# Mutating an antibody Fv against glutaredoxin

The target was glutaredoxin: MQPVEIYSSPLCGFCHAAKRLLKQKGVNFSEINVLAQPARKSEMLKRANGRHTVPQIFVGKTHVGGYDELSALERAGKLDALLGK

The starting Fv, numbered sequentially along each chain, was: VH: DVQLQESGPSLVKPSQTLSLTCSVTGDFSGVLYWSWIRKFPGNRLEYMGYVRVSGKAYYNPSLKSRISITRDTSKNQYYLDLNSVTTEDTATYYCANYYGDYWGQGTLVTVSA VL: DIVLTQSPATLSVTPGNSVSLSCRASQSVDLAFHWYQQKSHESPRLLIKYANELESGIPSRFSGSGSGTDFTLSINSVETEDFGMYFCQQLDENLRTFGGGTKLEIK

Modelled complex:
Amino acid sequence: MQPVEIYSSPLCGFCHAAKRLLKQKGVNFSEINVLAQPARKSEMLKRANGRHTVPQIFVGKTHVGGYDELSALERAGKLDALLGK
Amino acid sequence: DVQLQESGPSLVKPSQTLSLTCSVTGDFSGVLYWSWIRKFPGNRLEYMGYVRVSGKAYYNPSLKSRISITRDTSKNQYYLDLNSVTTEDTATYYCANYYGDYWGQGTLVTVSA
Amino acid sequence: DIVLTQSPATLSVTPGNSVSLSCRASQSVDLAFHWYQQKSHESPRLLIKYANELESGIPSRFSGSGSGTDFTLSINSVETEDFGMYFCQQLDENLRTFGGGTKLEIK
């Protein structure tokens, strides 16, 4: 099972939607709150190749992107394979 | 490893649409974003745009009225359409992933009457 | 748009000597910045990511420095295989742009 990380902030609706989808898939994930830890925003910028908005979702070393990308993988039936299920 | 290959015509007439395909093979599970870049005669590179796995695309403003970048999720193929070409669109066209670590070999497209 | 200005346009060097290539951005890009090498008849190859991180498989004689607007690619003890074009790139998500390139050639 690949480790899952999400960069988020507390009032981000798409962040909540992404976390809800991951929970529905039975996936444990680490959450990085960029508002609570501002230094982690520059970390996100590097990992997301210049993107500065939340959410940013990573599965292992793969940069998925935000909720739109996560949900597109689920609708295409490709998310379980990426997760290693 | 991931392999990218551009395919399409090498010669296009002015005012026509240039259409290219990028085919992706190998272990591409970590490659979710696709870019098109071109190199003009004289070694100038231009980033044309990219498409995300969601289907959302982002385009160079100088091309926005003429460009479309799309994907076919069932074929692992990515497409460039550039409308209304002129001789100034003559270039070598590359597909690459968004992160810049995988590139196709490039395909020279000449626009001439 | 963020304009990247590379200098010099051409740099002649004898193998064994060290060189530095410059790239200046018209506004700050922080560390969202890459360096590429392109040899004749080849595709671009990523050398340095995020201004100062060496890409896997690239020789350690290459290094990058800078942040914000002023960036430098350094090649310590140039080898004959290093001759070719070098491009900088900034990574703004709305429009990525390349510099005009520096040609590294044998003196």
């Amino acid at each position: 099972m690949q480790p899952v990380e999400i960069y988020s902030s507390p009032l981000c609706g798409f962040c909540h939607a992404a976390k809800r989808l991951l929970k529905q898939k039975g996936v444990n994930f680490s959450e990085i709150n960029v508002l609570a830890q501002p230094a982690r925003k520059s970390e996100m910028l590097k990992r997301a190749n210049g993107r500065h908005t939340v959410p940013q979702i990573f599965v292992g070393k793969t940069h998925v992107g935000g909720y739109d990308e996560l949900s597109a993988l689920e609708r295409a039936g490709k998310l379980d394979a990426l997760l290693g299920k | 490893d991931v392999q990218l290959q551009e395919s399409g015509p090498s010669l296009v007439k002015p005012s026509q649409t240039l259409s290219l395909t990028c085919s992706v093979t190998g272990d591409f599970s970590g490659v979710l974003y696709w870019s098109w870049i071109r190199k003009f005669p004289g070694n100038r590179l231009e980033y044309m745009g990219y498409v995300r796995v969601s289907g959302k695309a982002y385009y160079n403003p100088s091309l926005k009225s003429r460009i479309s970048i799309t994907r076919d999720t069932s074929k692992n193929q990515y497409y460039l359409d550039l409308n209304s070409v002129t001789t100034e669109d003559t270039a070598t066209y590359y597909c690459a992933n968004y992160y810049g670590d995988y590139w196709g070999q490039g395909t020279l497209v000449t626009v001439s009457a | 748009d963020i304009v990247l200005t590379q200098s010099p346009a051409t740099l002649s060097v004898t193998p064994g000597n060290s060189v530095s290539l410059s790239c200046r951005a018209s506004q700050s890009v922080d560390l969202a910045f890459h360096w590429y090498q392109q040899k004749s008849h080849e595709s671009p190859r990523l050398l340095i990511k995020y201004a100062n991180e060496l890409e896997s498989g690239i020789p350690s004689r290459f290094s990058g420095s800078g942040s914000g607007t002023d960036f430098t690619l350094s090649i310590n003890s140039v080898e004959t295989e290093d001759f070719g074009m070098y491009f900088c790139q900034q990574l703004d998500e709305n429009l990525r742009t390349f510099g005009g390139g520096t040609k590294l050639e044998i003196k």

Every structure and binding outcome here was predicted by computer, and none was measured.

## Heavy K to E at position 56

Heavy K56, in CDR-H2, had no steady contact with the target. With glutamate there, the complex was predicted to form less readily, so the starting design remained the incumbent. No reliable pose emerged, but the charge reversal may have been unwelcome near the target's acidic D68.

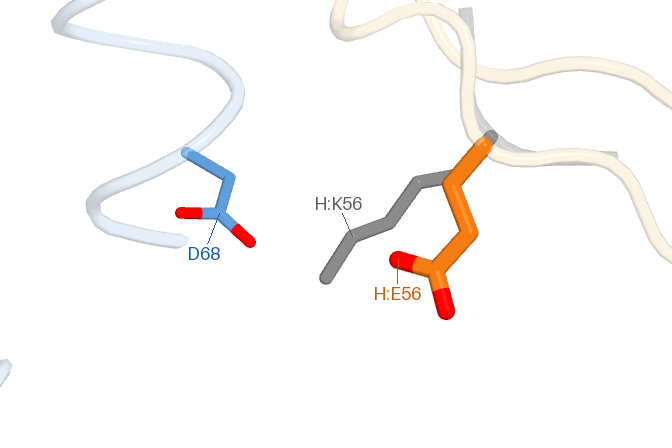
Heavy K to E at position 56 with target D68, showing the old side chain in gray, the new one in orange and the target in blue. Each close-up shows one of several predicted models, with close polar atoms joined by dashes; a bond that most other predictions lack is treated as absent in the text.

## Heavy S to N at position 54

Heavy S54 lay against target D68 and E69 and hydrogen-bonded to E69. Asparagine, placed in the incumbent, appeared unfavorable to predicted binding and was dropped. Its contacts were uncertain, though a longer amide might not fit where the small hydroxyl had reached the target helix.

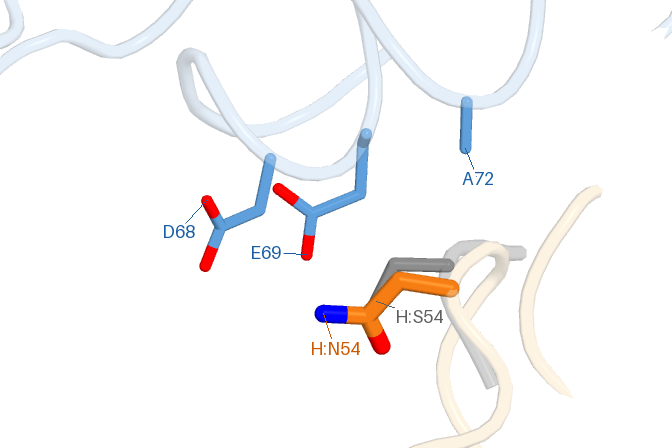
Heavy S to N at position 54, with target D68, E69 and A72.

## Light L to N at position 91

Light L91, in CDR-L3, only grazed target N49 and G50. With asparagine, the Fv was predicted to bind better, and this variant became the incumbent.

Light N91 sat against target N49 and hydrogen-bonded to it, probably suiting this polar loop better than leucine because an amide can both donate and accept hydrogen bonds. The surroundings shifted too. Heavy Y98 and Y99 gained bonds to the backbone of target A48 and R47, respectively, and light A32 met target N49, while light Y50 and R96 each lost a bond to that residue.

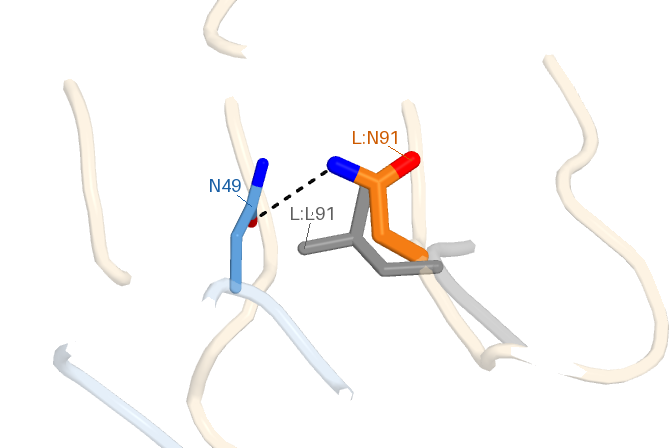
Light L to N at position 91, with target N49.

## Light N to D at position 91

Aspartate replaced the new light N91, which had touched and hydrogen-bonded to target N49. The modelled association deteriorated sharply, and asparagine stayed. The variant could not be placed with confidence. Since the two side chains are nearly the same shape, the likely costs were a partly buried charge and the loss of a hydrogen-bond donor.

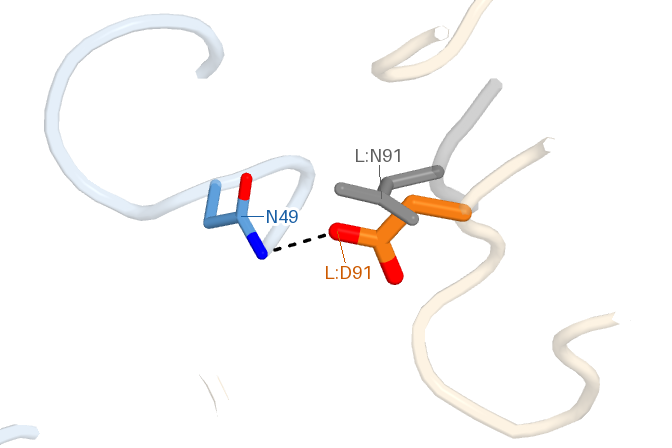
Light N to D at position 91, with target N49.

## Heavy K to P at position 56

In the incumbent, heavy K56 now formed a salt bridge with target D68. After mutation to proline, the complex was expected to form far less readily, so lysine was kept. There was no dependable pose to inspect. Like glutamate earlier, proline removed the positive charge near target D68, and it may also have distorted CDR-H2.

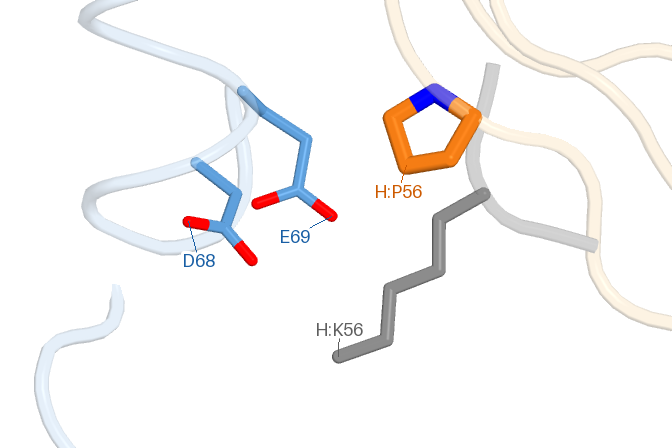
Heavy K to P at position 56, with target D68 and E69.

## Heavy Y to F at position 99

Heavy Y99, in CDR-H3, rested on target N49 and H63 and hydrogen-bonded to H63 and the R47 backbone. Phenylalanine seemed unfavorable to computed binding and was not retained. Although the pose was unresolved, the mutation removed only a hydroxyl, suggesting that the tyrosine's hydrogen bonds mattered.

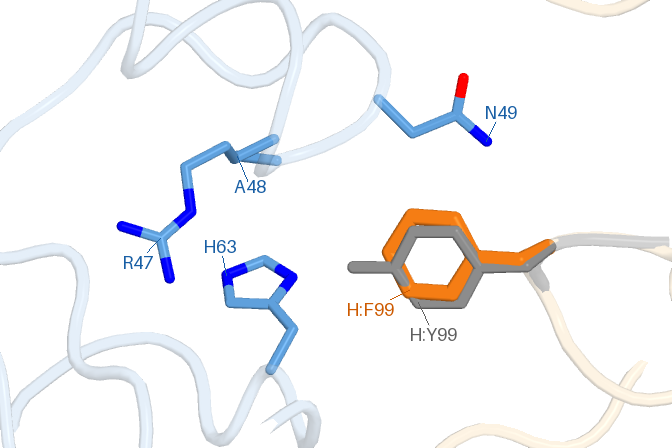
Heavy Y to F at position 99, with target R47, A48, N49 and H63.

## Light Y to R at position 50

Light Y50, in CDR-L2, leaned against target K46. With arginine there, the Fv was predicted to bind worse, and the incumbent stood. No clear binding geometry emerged. An aromatic ring can cushion a lysine's hydrocarbon stem, whereas arginine plausibly brought two positive charges together.

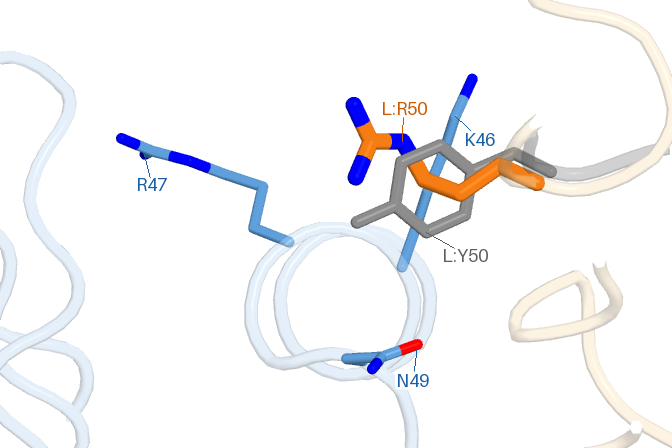
Light Y to R at position 50, with target K46, R47 and N49.

## Light N to E at position 91

This variant put glutamate in place of light N91, the hydrogen-bond partner of target N49. Predicted association fell steeply, and the mutation was discarded. The model gave no trustworthy pose, but the parallel with aspartate suggested that an acid of either length was poorly tolerated here.

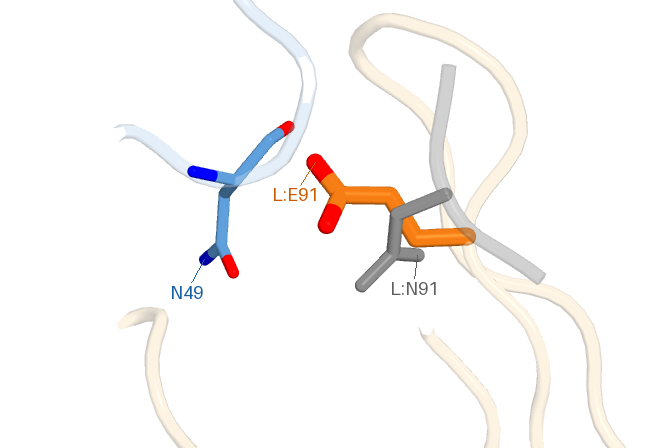
Light N to E at position 91, with target N49.

## Light D to L at position 92

Light D92 hydrogen-bonded to target H52. With leucine instead, the complex was predicted to form less readily, so aspartate remained.

Light L92 merely brushed target L45, G50 and H52. Heavy Y33 traded its packing against target V64 for E69, light D30 reached target L45, and light Y50 regained its bond to target N49. Meanwhile, heavy Y98 lost bonds to the backbone of target A48 and N49. The new contacts apparently did not repay the lost hydrogen bonds.

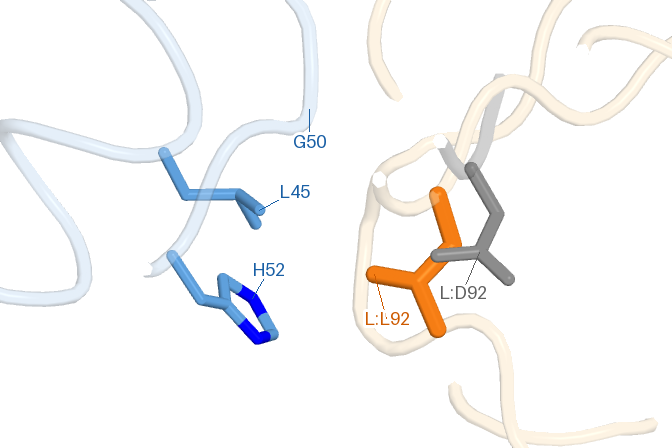
Light D to L at position 92, with target L45, G50 and H52.

## Heavy L to M at position 32 and light E to T at position 93

Heavy L32 nestled against target T62, V64 and L73, while light E93 touched target H52 and hydrogen-bonded to its backbone. Together, methionine and threonine appeared strongly unfavorable to predicted binding, and neither was kept. The variant lacked a reliable pose. Disturbed hydrophobic packing, a lost polar contact or both could have been responsible.

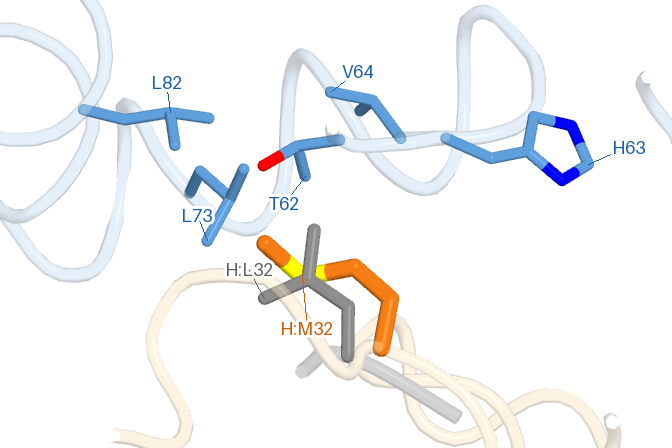
Heavy L to M at position 32, with target T62, H63, V64 and L73.

## Light N to R at position 91

Arginine took the place of light N91 and its amide contact with target N49. The Fv was expected to bind worse, leaving the incumbent unchanged. Contacts could not be assigned reliably. With leucine, both acids and arginine all behind asparagine, the site seemed to prefer a compact, neutral, polar side chain.

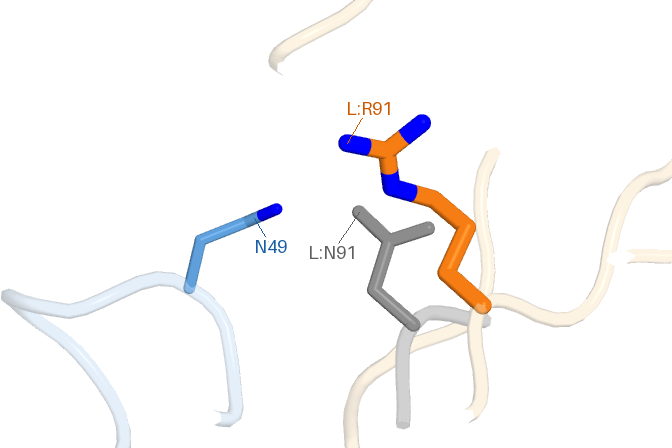
Light N to R at position 91, with target N49.

## Heavy Y to S at position 33

Heavy Y33, in CDR-H1, hydrogen-bonded to target R51 and the V64 backbone, and also lay against V64. With serine, the modelled association improved, making this the incumbent.

Heavy S33 kept the bond to target R51 but gave up V64. Light L31 gained contact with target L45, and light E93 with target R51. Removing the bulky ring may have let the Fv settle more comfortably, since the local contacts alone did not explain the gain.

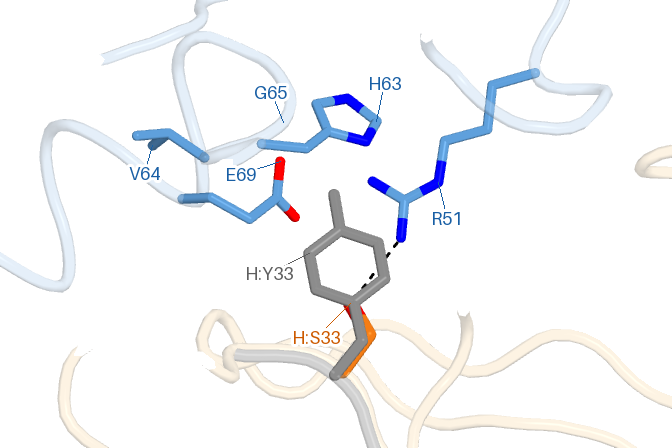
Heavy Y to S at position 33, with target R51, H63, V64 and E69.

## Heavy V to L at position 31

Heavy V31 made no consistent contact with the target. With leucine, the complex was predicted to form more readily, and the mutation was carried forward.

Heavy L31 made no consistent contact either. Light L31 moved from target L45 to K46, light E93 gained packing against target H52, and heavy S33 lost its bond to target R51. These shifts offered no clear explanation, and the effect may have been indirect, through the shape of CDR-H1.

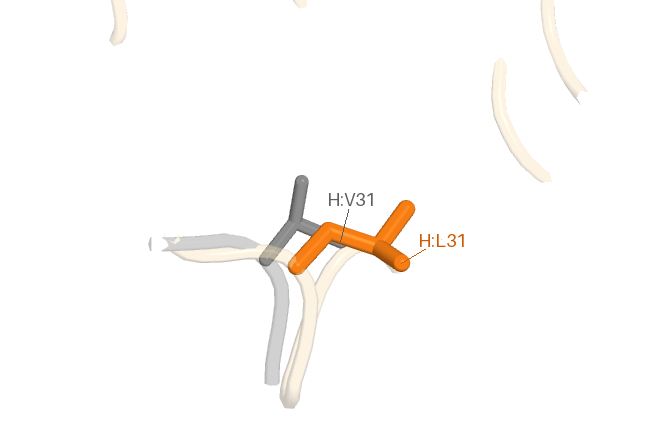
Heavy V to L at position 31, with no target residue near enough to draw.

## Heavy R to P at position 52 and light E to D at position 93

Heavy R52 formed a salt bridge with target E69 but also pressed against the like-charged target R51. Light E93 touched target R51 and H52 and hydrogen-bonded to the backbones of G50 and H52. Proline and aspartate together seemed favorable to computed binding, and both entered the incumbent.

Heavy P52 still touched target E69, while light D93 preserved those hydrogen bonds and added a salt bridge to target R51. Heavy Y58 met target R51, light D30 met target L45, heavy L32 left target V64, and heavy Y98 now bonded to target N49 through its own backbone. Exchanging a repulsive neighbor of target R51 for an attractive one was a plausible benefit, but neither mutation was tested alone.

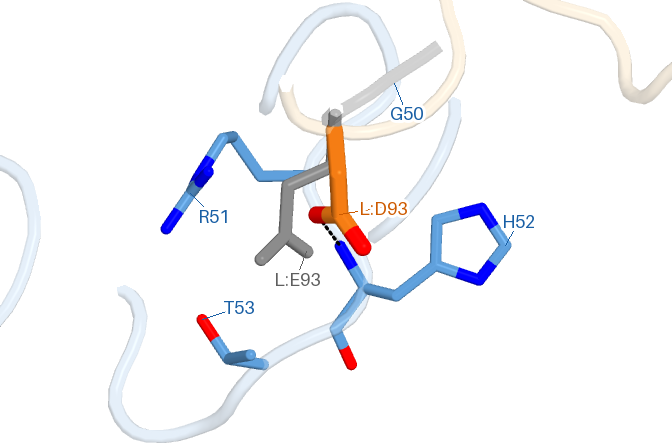
Light E to D at position 93, with target G50, R51, H52 and T53.

## Light A to E at position 32

Light A32, in CDR-L1, sat against target N49. With glutamate, the Fv was predicted to bind far worse, so alanine stayed. No convincing pose was found. A larger, charged side chain probably had too little room among the residues surrounding target N49.

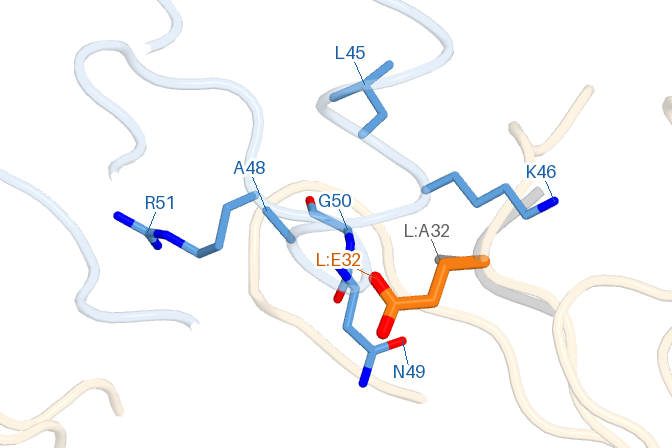
Light A to E at position 32, overlaid on the incumbent's pose, with target L45, K46, N49 and G50.

## Heavy L to T at position 32 and light D to W at position 93

Heavy L32 touched target T62, and light D93 held target R51 by a salt bridge and G50 and H52 by hydrogen bonds. With threonine and tryptophan, predicted association deteriorated greatly, and the pair was rejected. The geometry was uncertain. Tryptophan could not supply the salt bridge and threonine offered less hydrophobic surface, but their effects could not be separated.

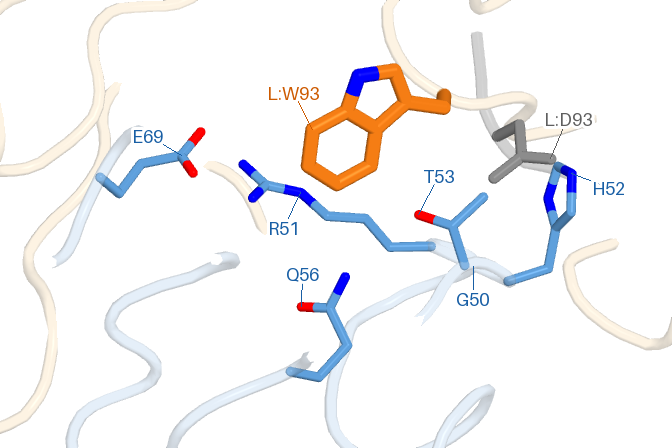
Light D to W at position 93, with target G50, R51, H52 and T53.

## Heavy Y to T at position 98 and light A to L at position 32

Heavy Y98 lay across target A48, N49 and H63, hydrogen-bonding to the first two, and light A32 also touched target N49. With threonine and leucine, the complex was expected to form far less readily, and the incumbent held.

Heavy T98 kept only its backbone bond to target N49, and light L32 contacted target L45 instead of N49. Light D30 lost target L45, while light H34 lost its bond to target N49 and light N91 its packing there. The pocket around that asparagine apparently loosened, through either mutation or both.

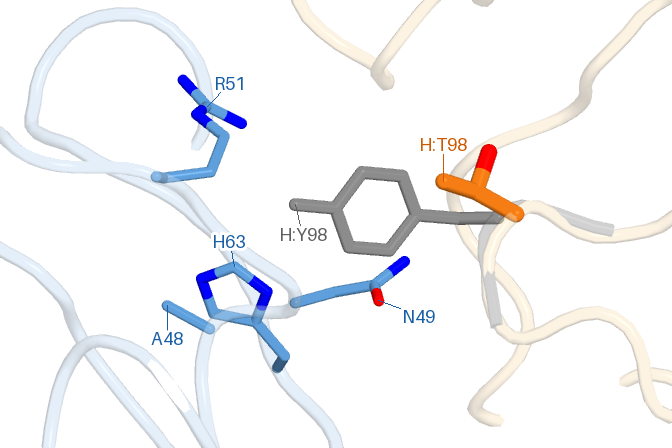
Heavy Y to T at position 98, with target A48, N49, R51 and H63.

## Heavy Y to P at position 98

Here proline alone replaced heavy Y98, with its contacts to target A48, N49 and H63. It appeared highly unfavorable to predicted binding and was not adopted. No firm pose resulted, but proline lacks the aromatic ring, the hydroxyl and the backbone NH, any of which could have mattered.

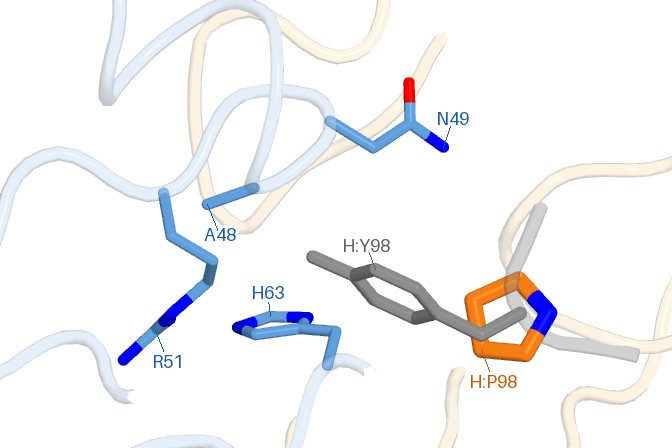
Heavy Y to P at position 98, overlaid on the incumbent's pose, with target A48, N49, R51 and H63.

## The final design and what the predictions favored

The best design overall was: VH: DVQLQESGPSLVKPSQTLSLTCSVTGDFSGLLSWSWIRKFPGNRLEYMGYVPVSGKAYYNPSLKSRISITRDTSKNQYYLDLNSVTTEDTATYYCANYYGDYWGQGTLVTVSA VL: DIVLTQSPATLSVTPGNSVSLSCRASQSVDLAFHWYQQKSHESPRLLIKYANELESGIPSRFSGSGSGTDFTLSINSVETEDFGMYFCQQNDDNLRTFGGGTKLEIK

Its heavy chain carried V to L at position 31, Y to S at position 33 and R to P at position 52. Its light chain carried L to N at position 91 and E to D at position 93. It had a confidently modelled interface and was predicted to bind far better than the start.

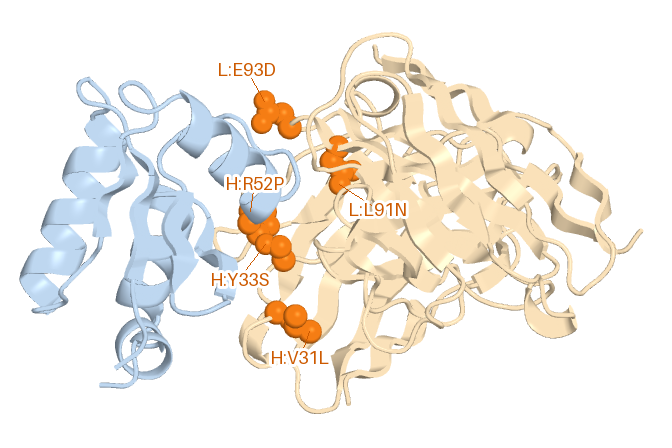
The final complex, with the target pale blue, the Fv pale orange and the mutated side chains as orange spheres.

The predictions favored a close, polar enclosure of target N49, with a neutral amide at light 91, a small side chain at light 32, hydrogen bonds from light H34 and R96, and tyrosines at heavy 98 and 99 that also reached target H63.

Around that center, they favored complementary chemistry. Aspartates at light 92 and 93 engaged target H52 and R51, while heavy S54 and K56 served the acidic target D68 and E69. Light Y50 and E53 gave target K46 a ring and a countercharge. Serine beat tyrosine at heavy 33, and leucine beat valine at heavy 31, while the evidence for heavy L32, heavy P52 and light D93 came only from paired mutations.

The changes to avoid, by these predictions, were added charge or bulk beside target N49, a positive charge facing target K46, and removal of the polar partners of target H52, H63 and D68.